Engineer: The target is the stress response protein YvgO: MNSEYAVYNKQQIMMAQSGVGLSVNMDLLGIANQIRSDIKSAQNRSGFVKNLANTAYYAARFAAKRHNLGKRYHVMVFNLNQNYQERFKGVVFYGSAVYDGIHYGIWVFESGEFINQGDGGWINWAFIGRFDKNGGYVKFKPS

The starting minibinder is: EDYEVYLIDTDKDGIPDMIMLVADGKPLLRMSLKHANVEIKDGYVYPYDSDGKLTKRIPYKLIN

Analyst: Every structure and binding effect discussed here is computed, with nothing measured.

Engineer: What does L28→P do to the binder?

Analyst: It is predicted to impair binding severely. Binder L28 lies against target A32, I35 and R36 and pairs its backbone with V98. Proline lacks an amide hydrogen and distorts strands, which probably explains why no reliable complex emerges.

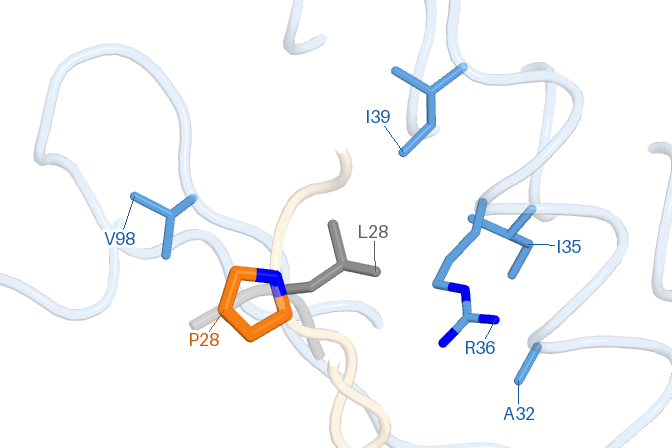
L28→P near target A32, I35 and V98, with the old side chain gray, the new one orange and target residues blue. Each close-up shows one of several predicted models, with close polar atoms joined by dashes; some don't hold up in repeat predictions, and the text doesn't count them.

Engineer: What about D42→S?

Analyst: Predicted binding is essentially unchanged. Neither side chain keeps contact with the target from this loop, so the charge seems dispensable. The starting sequence remains the working design.

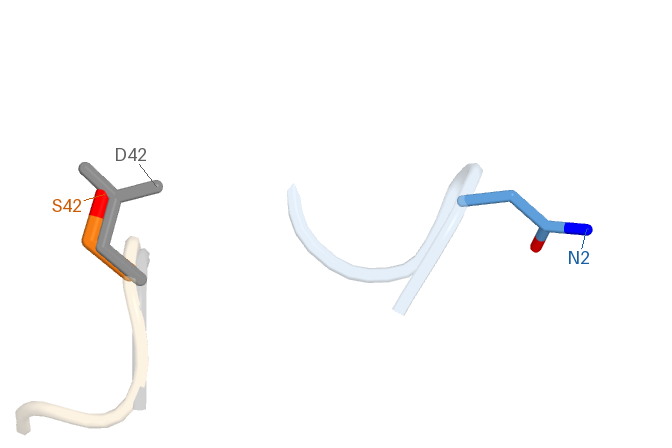
D42→S with target N2.

Engineer: And Y3→N?

Analyst: That is expected to impair binding greatly. The loop tyrosine rests on target L29, A32 and R36 and hydrogen-bonds to N33. Asparagine offers only a hydrogen bond to R36, the binder shifts, and its D24 loses a salt bridge to that arginine. A small polar group apparently cannot replace the ring's coverage of this helix.

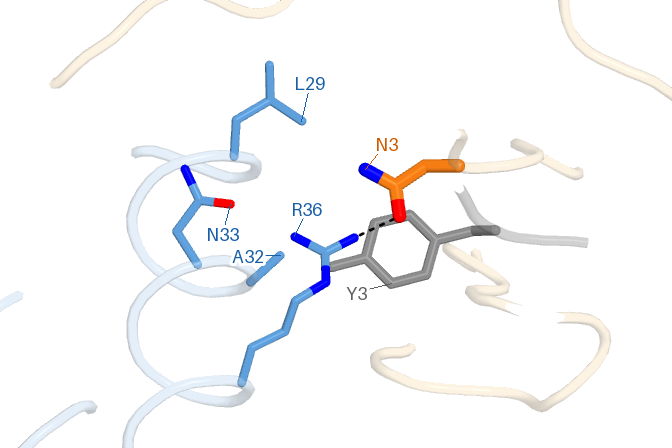
Y3→N beside target L29, A32, N33 and R36.

Engineer: How do I15→D, H35→N and P47→Y fare together?

Analyst: They are predicted to improve binding, and all enter the working design. Strand residue Y47 reaches target L28 as well as L29, which proline already touched. Loop residue N35 stays against target V92 and F93, but trades backbone bonds with M26 and V92 for one with V91. Position 15 stays off the interface. As the binder moves, its D51 gains a salt bridge to target R66. Broader hydrophobic coverage and that charge pair may help, but no single change can be credited.

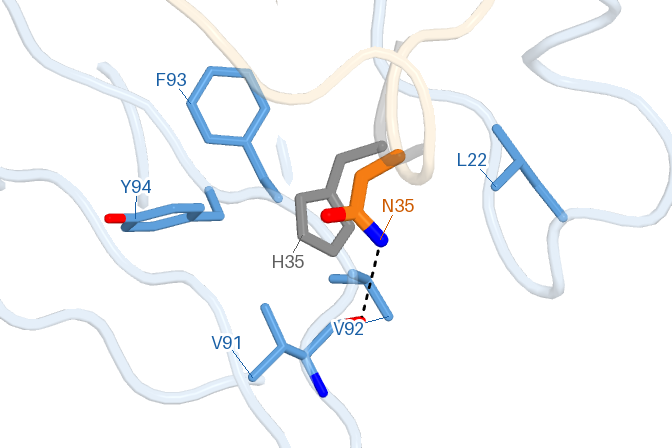
H35→N near target V91, V92 and F93, with the old binder overlaid on the new pose.

Engineer: What follows from S32→H?

Analyst: It should impair binding, according to the prediction. The serine's backbone pairs with the target strand at Y94, whereas histidine merely grazes M15 and Y94. The larger ring may prevent the strands from meeting closely.

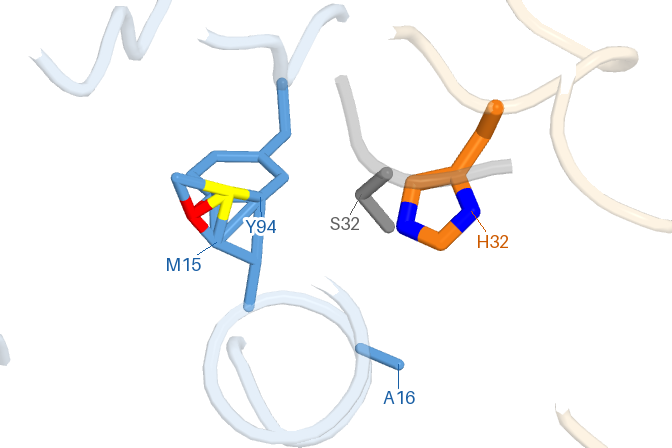
S32→H beside target M15, A16 and Y94.

Engineer: Suppose we combine G14→V, L29→H and I40→P.

Analyst: The candidate is predicted to impair binding drastically, and has no dependable docked structure. Binder L29 sat against target A32 and I35, a nonpolar patch ill suited to histidine. Proline could also disrupt the strand at 40, which only brushed target M14, while G14 made no lasting contact. Their effects cannot be separated.

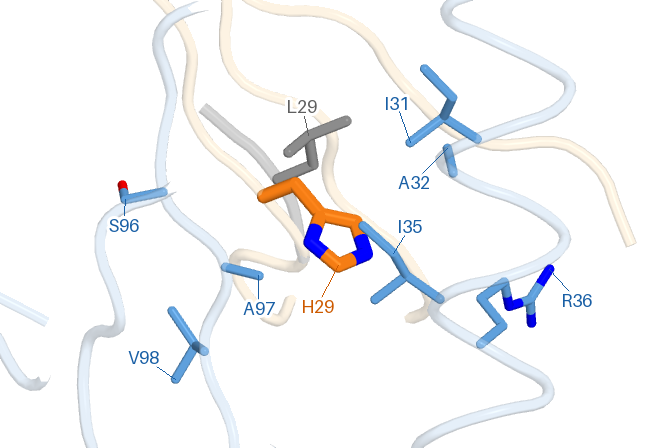
L29→H overlaid on the earlier pose, near target I31, A32 and I35.

Engineer: What happens with E1→S, Y3→D and N64→M?

Analyst: Together they are expected to impair binding sharply. Binder D3 forms a salt bridge with target R36, but the tyrosine's packing disappears, as does binder D24's bridge to R36. The terminal residues had little or no contact, so losing the ring is the likeliest cause, as with Y3→N.

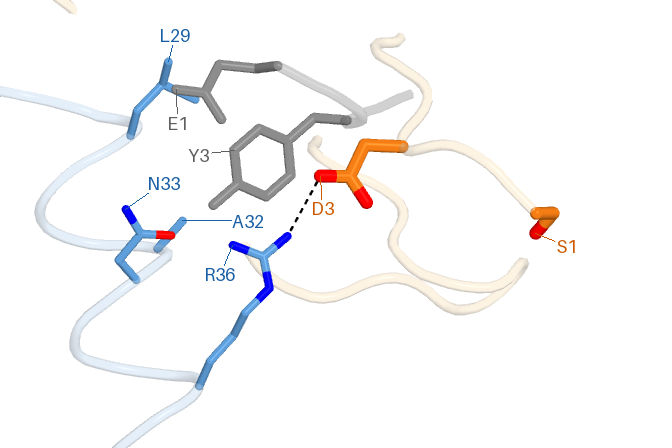
Y3→D and E1→S near target L29, A32, N33 and R36.

Engineer: And G14→Y alone?

Analyst: Binding is predicted to stay about level. Neither residue engages the target steadily, so this loop seems to accept bulk without benefiting from it.

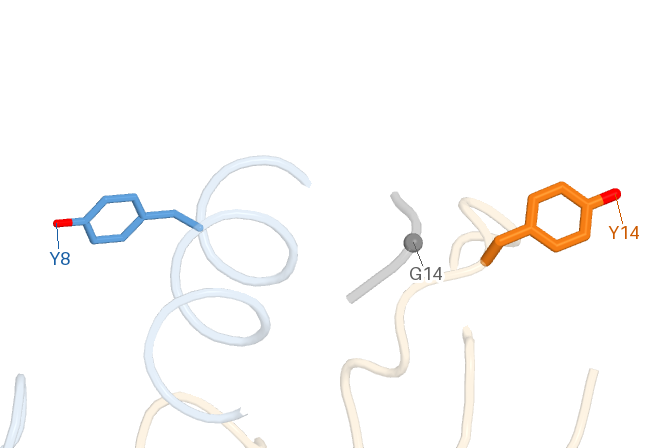
G14→Y with target Y8.

Engineer: How about D9→F, D13→K and N37→A?

Analyst: These are predicted to impair binding heavily, leaving no credible arrangement of the complex. Of these binder residues, only loop residue N37 touched the target, at N25. Replacing the aspartates might disturb the binder's own fold, but the contacts do not settle the cause.

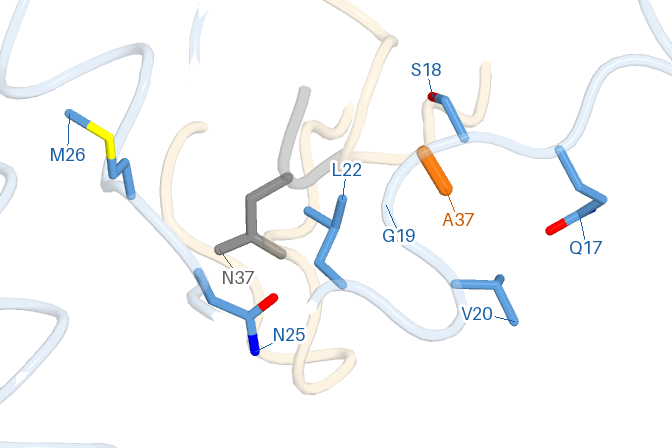
N37→A overlaid on the earlier pose, near target L22, N25 and M26.

Engineer: Next is G14→D with Y47→E and L62→Y.

Analyst: The combination is computed to impair binding substantially. Glutamate at 47 hydrogen-bonds to the backbone of target L28 and L29, but brings its negative charge close to D27. The binder shifts and its Y3 loses contact with target L29 and A32. Positions 14 and 62 stay clear of the target, so repulsion is a plausible, though unisolated, cause.

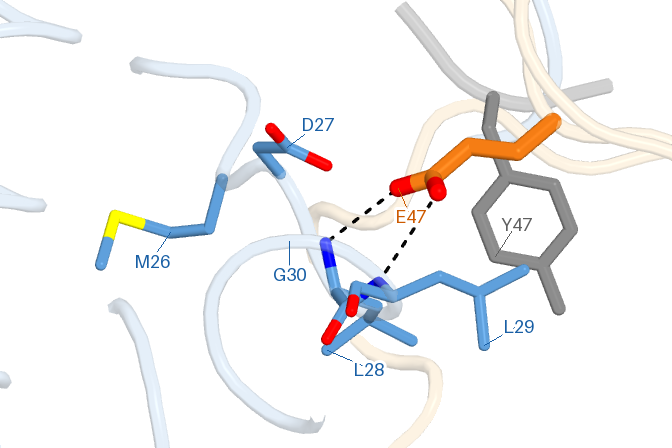
Y47→E beside target D27, L28 and L29.

Engineer: What does D9→Y do?

Analyst: It leaves predicted binding much the same. This strand position goes from no steady contact to skimming target Y5. Binder L29 gains target A97 and binder I58 regains target L29, while binder N35 lets go of V91, V92 and F93. These may offset one another.

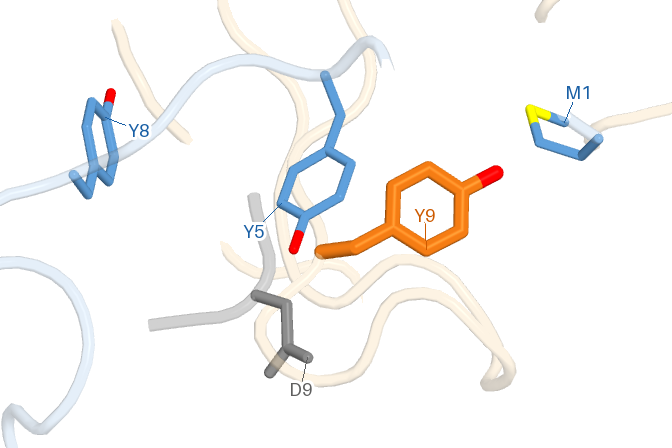
D9→Y near target M1, Y5 and Y8.

Engineer: And Y3→D, R30→Q and I40→V?

Analyst: They are predicted to impair binding by a wide margin. Binder Q30 preserves the backbone pairing with target S96, and V40 loses only a faint touch on M14. Binder D3 again pairs with target R36 while D24's bridge vanishes, which points to the missing tyrosine without proving it responsible.

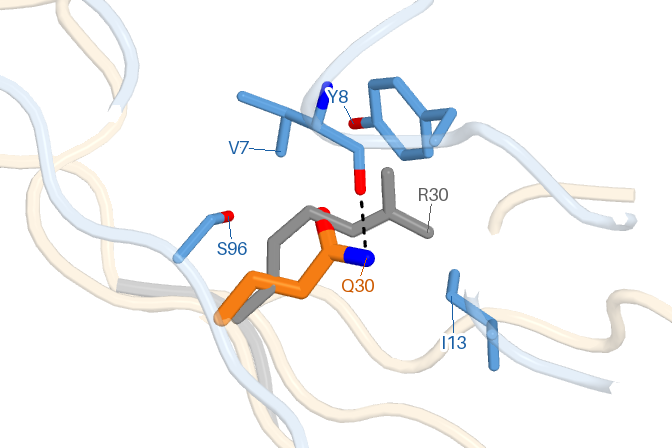
R30→Q near target Y8, I13 and S96, with the old binder overlaid on the new pose.

Engineer: What about Y60→E?

Analyst: This change is expected to impair binding. Neither residue holds the target from this loop, although the binder moves and its N35 loses the bond to target V91. The effect may be indirect, since the contacts offer no clear explanation.

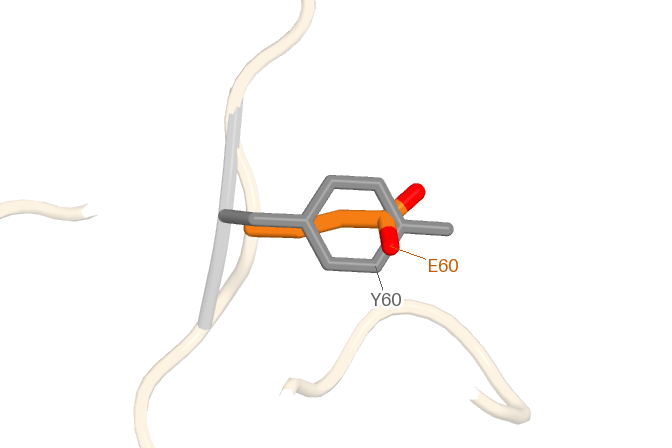
Y60→E, with the old binder overlaid on the new pose and no target residue close enough to draw.

Engineer: How does A36→Y fare?

Analyst: It is predicted to impair binding strongly. The loop alanine lightly touches target S18 and L22. Tyrosine reaches target L28 instead, but the binder shifts and its N35 leaves target V92. The ring may be too large to fit without displacing its neighbours.

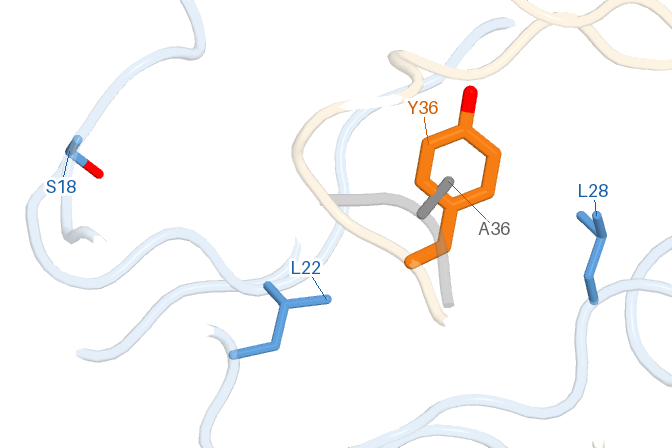
A36→Y among target S18, L22 and L28.

Engineer: Consider Y3→M, L29→N and K56→F.

Analyst: That candidate is computed to impair binding severely, and no convincing complex forms. It removes the binder's Y3 ring, puts a polar amide where leucine met target A32 and I35, and replaces a lysine lying against target L29. Any of these could contribute.

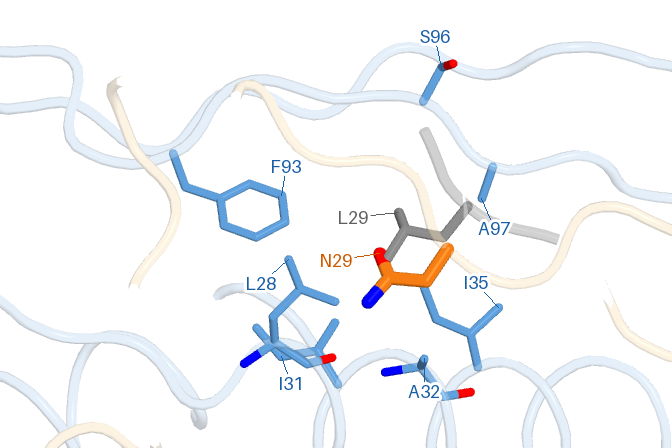
L29→N overlaid on the earlier pose, near target I31, A32 and I35.

Engineer: What comes of I19→Q?

Analyst: It is predicted to improve binding, and joins the working design. The strand isoleucine pressed against target L28, which glutamine only brushes. Binder L29 gains target A97, binder I58 meets target L29, and binder N35 releases V91, V92 and F93. The binder may settle better, but D9→Y produces the same exchanges without a benefit, so they do not fully explain it.

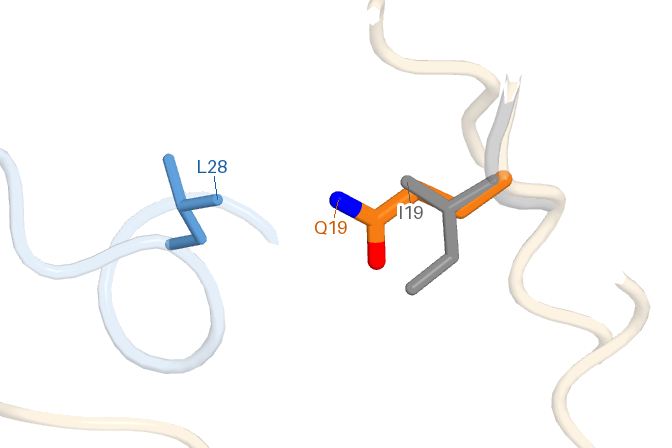
I19→Q beside target L28, with the old binder overlaid on the new pose.

Engineer: And D17→Y, M20→Y and K34→L?

Analyst: They are expected to impair binding greatly. Strand residue Y17 gains packing against target K10 and I13, loop residue L34 meets Q17, and position 20 stays out of contact. However, binder L28 loses target I35, and binder Y3 and S50 lose hydrogen bonds to the backbone of target A32 and N25. The new peripheral contacts seem poor compensation.

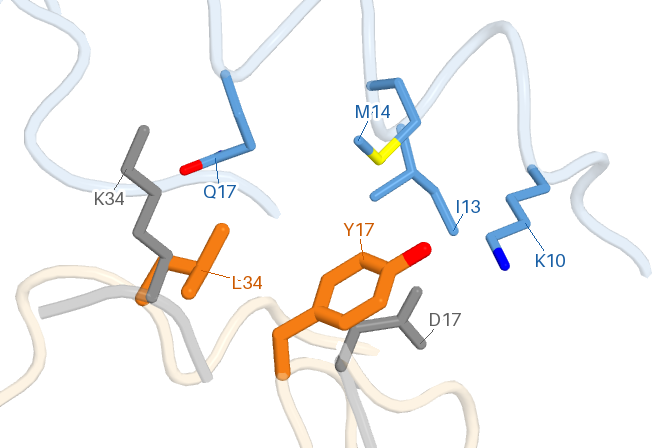
K34→L and D17→Y near target K10, I13, M14 and Q17.

Engineer: What does D51→E change?

Analyst: Predicted binding hardly moves. The longer loop side chain keeps the salt bridge to target R66 and adds packing there, while binder Y3 loses its bond to target A32. Either acid appears to suit this arginine.

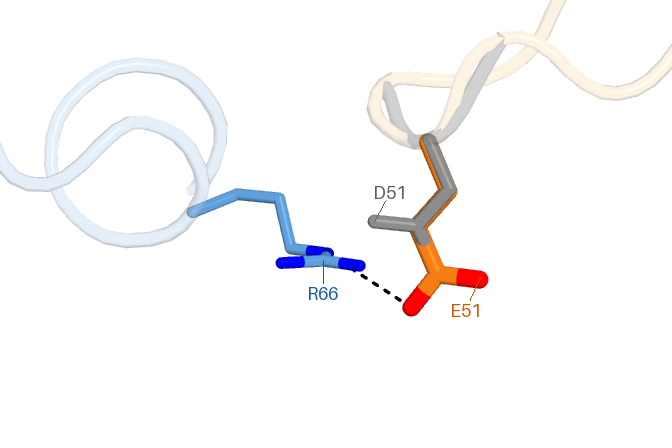
D51→E beside target R66.

Engineer: And M18→Q?

Analyst: It makes no appreciable difference to predicted binding. Methionine on this strand lies against target Y94, while glutamine leans on M15, apparently an even trade. The working design keeps methionine.

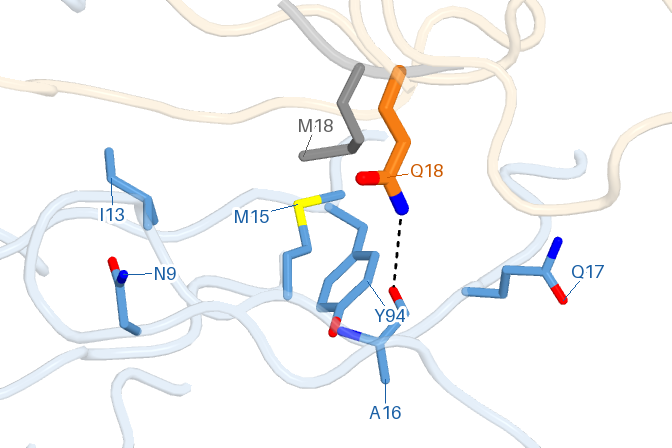
M18→Q near target M15 and Y94.

Engineer: Which design comes out best overall?

Analyst: The one carrying I15→D, I19→Q, H35→N and P47→Y. It is predicted to bind far better than the start, with a confidently modelled interface: EDYEVYLIDTDKDGDPDMQMLVADGKPLLRMSLKNANVEIKDGYVYYYDSDGKLTKRIPYKLIN

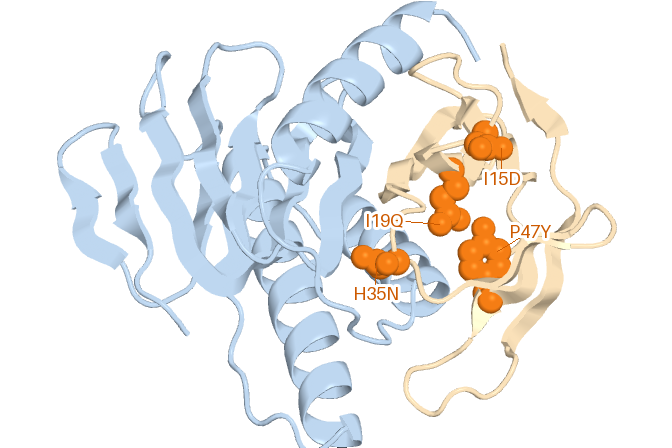
The final complex, with the target pale blue, the binder pale orange and side chains that differ from the start as orange spheres.

Engineer: So what does this target want from a binder?

Analyst: The predictions favor a strand, binder residues 28 to 32, whose backbone pairs with target V98, S96 and Y94. Its hydrophobic L28, L29 and M31 cover the target's helix at L28, A32 and I35, plus nearby F93 and A97. Binder position 3 favors tyrosine, which combines packing with hydrogen bonds around target A32, N33 and R36. Acids at binder 24 and 51 meet target R36 and R66, while binder Y47, K56 and I58 gather around target L29. Glutamine is preferred over isoleucine at binder 19, for reasons that remain unclear.

The predictions argue against proline at binder 28, bulky rings at 32 or 36, and replacing Y3 or Y60 with the residues tried. Less certainly, because other changes accompany them, they disfavor polar residues at binder 29 and an acid at 47, near target D27. Extra contacts at the edge appear to be worth little if they loosen the central packing.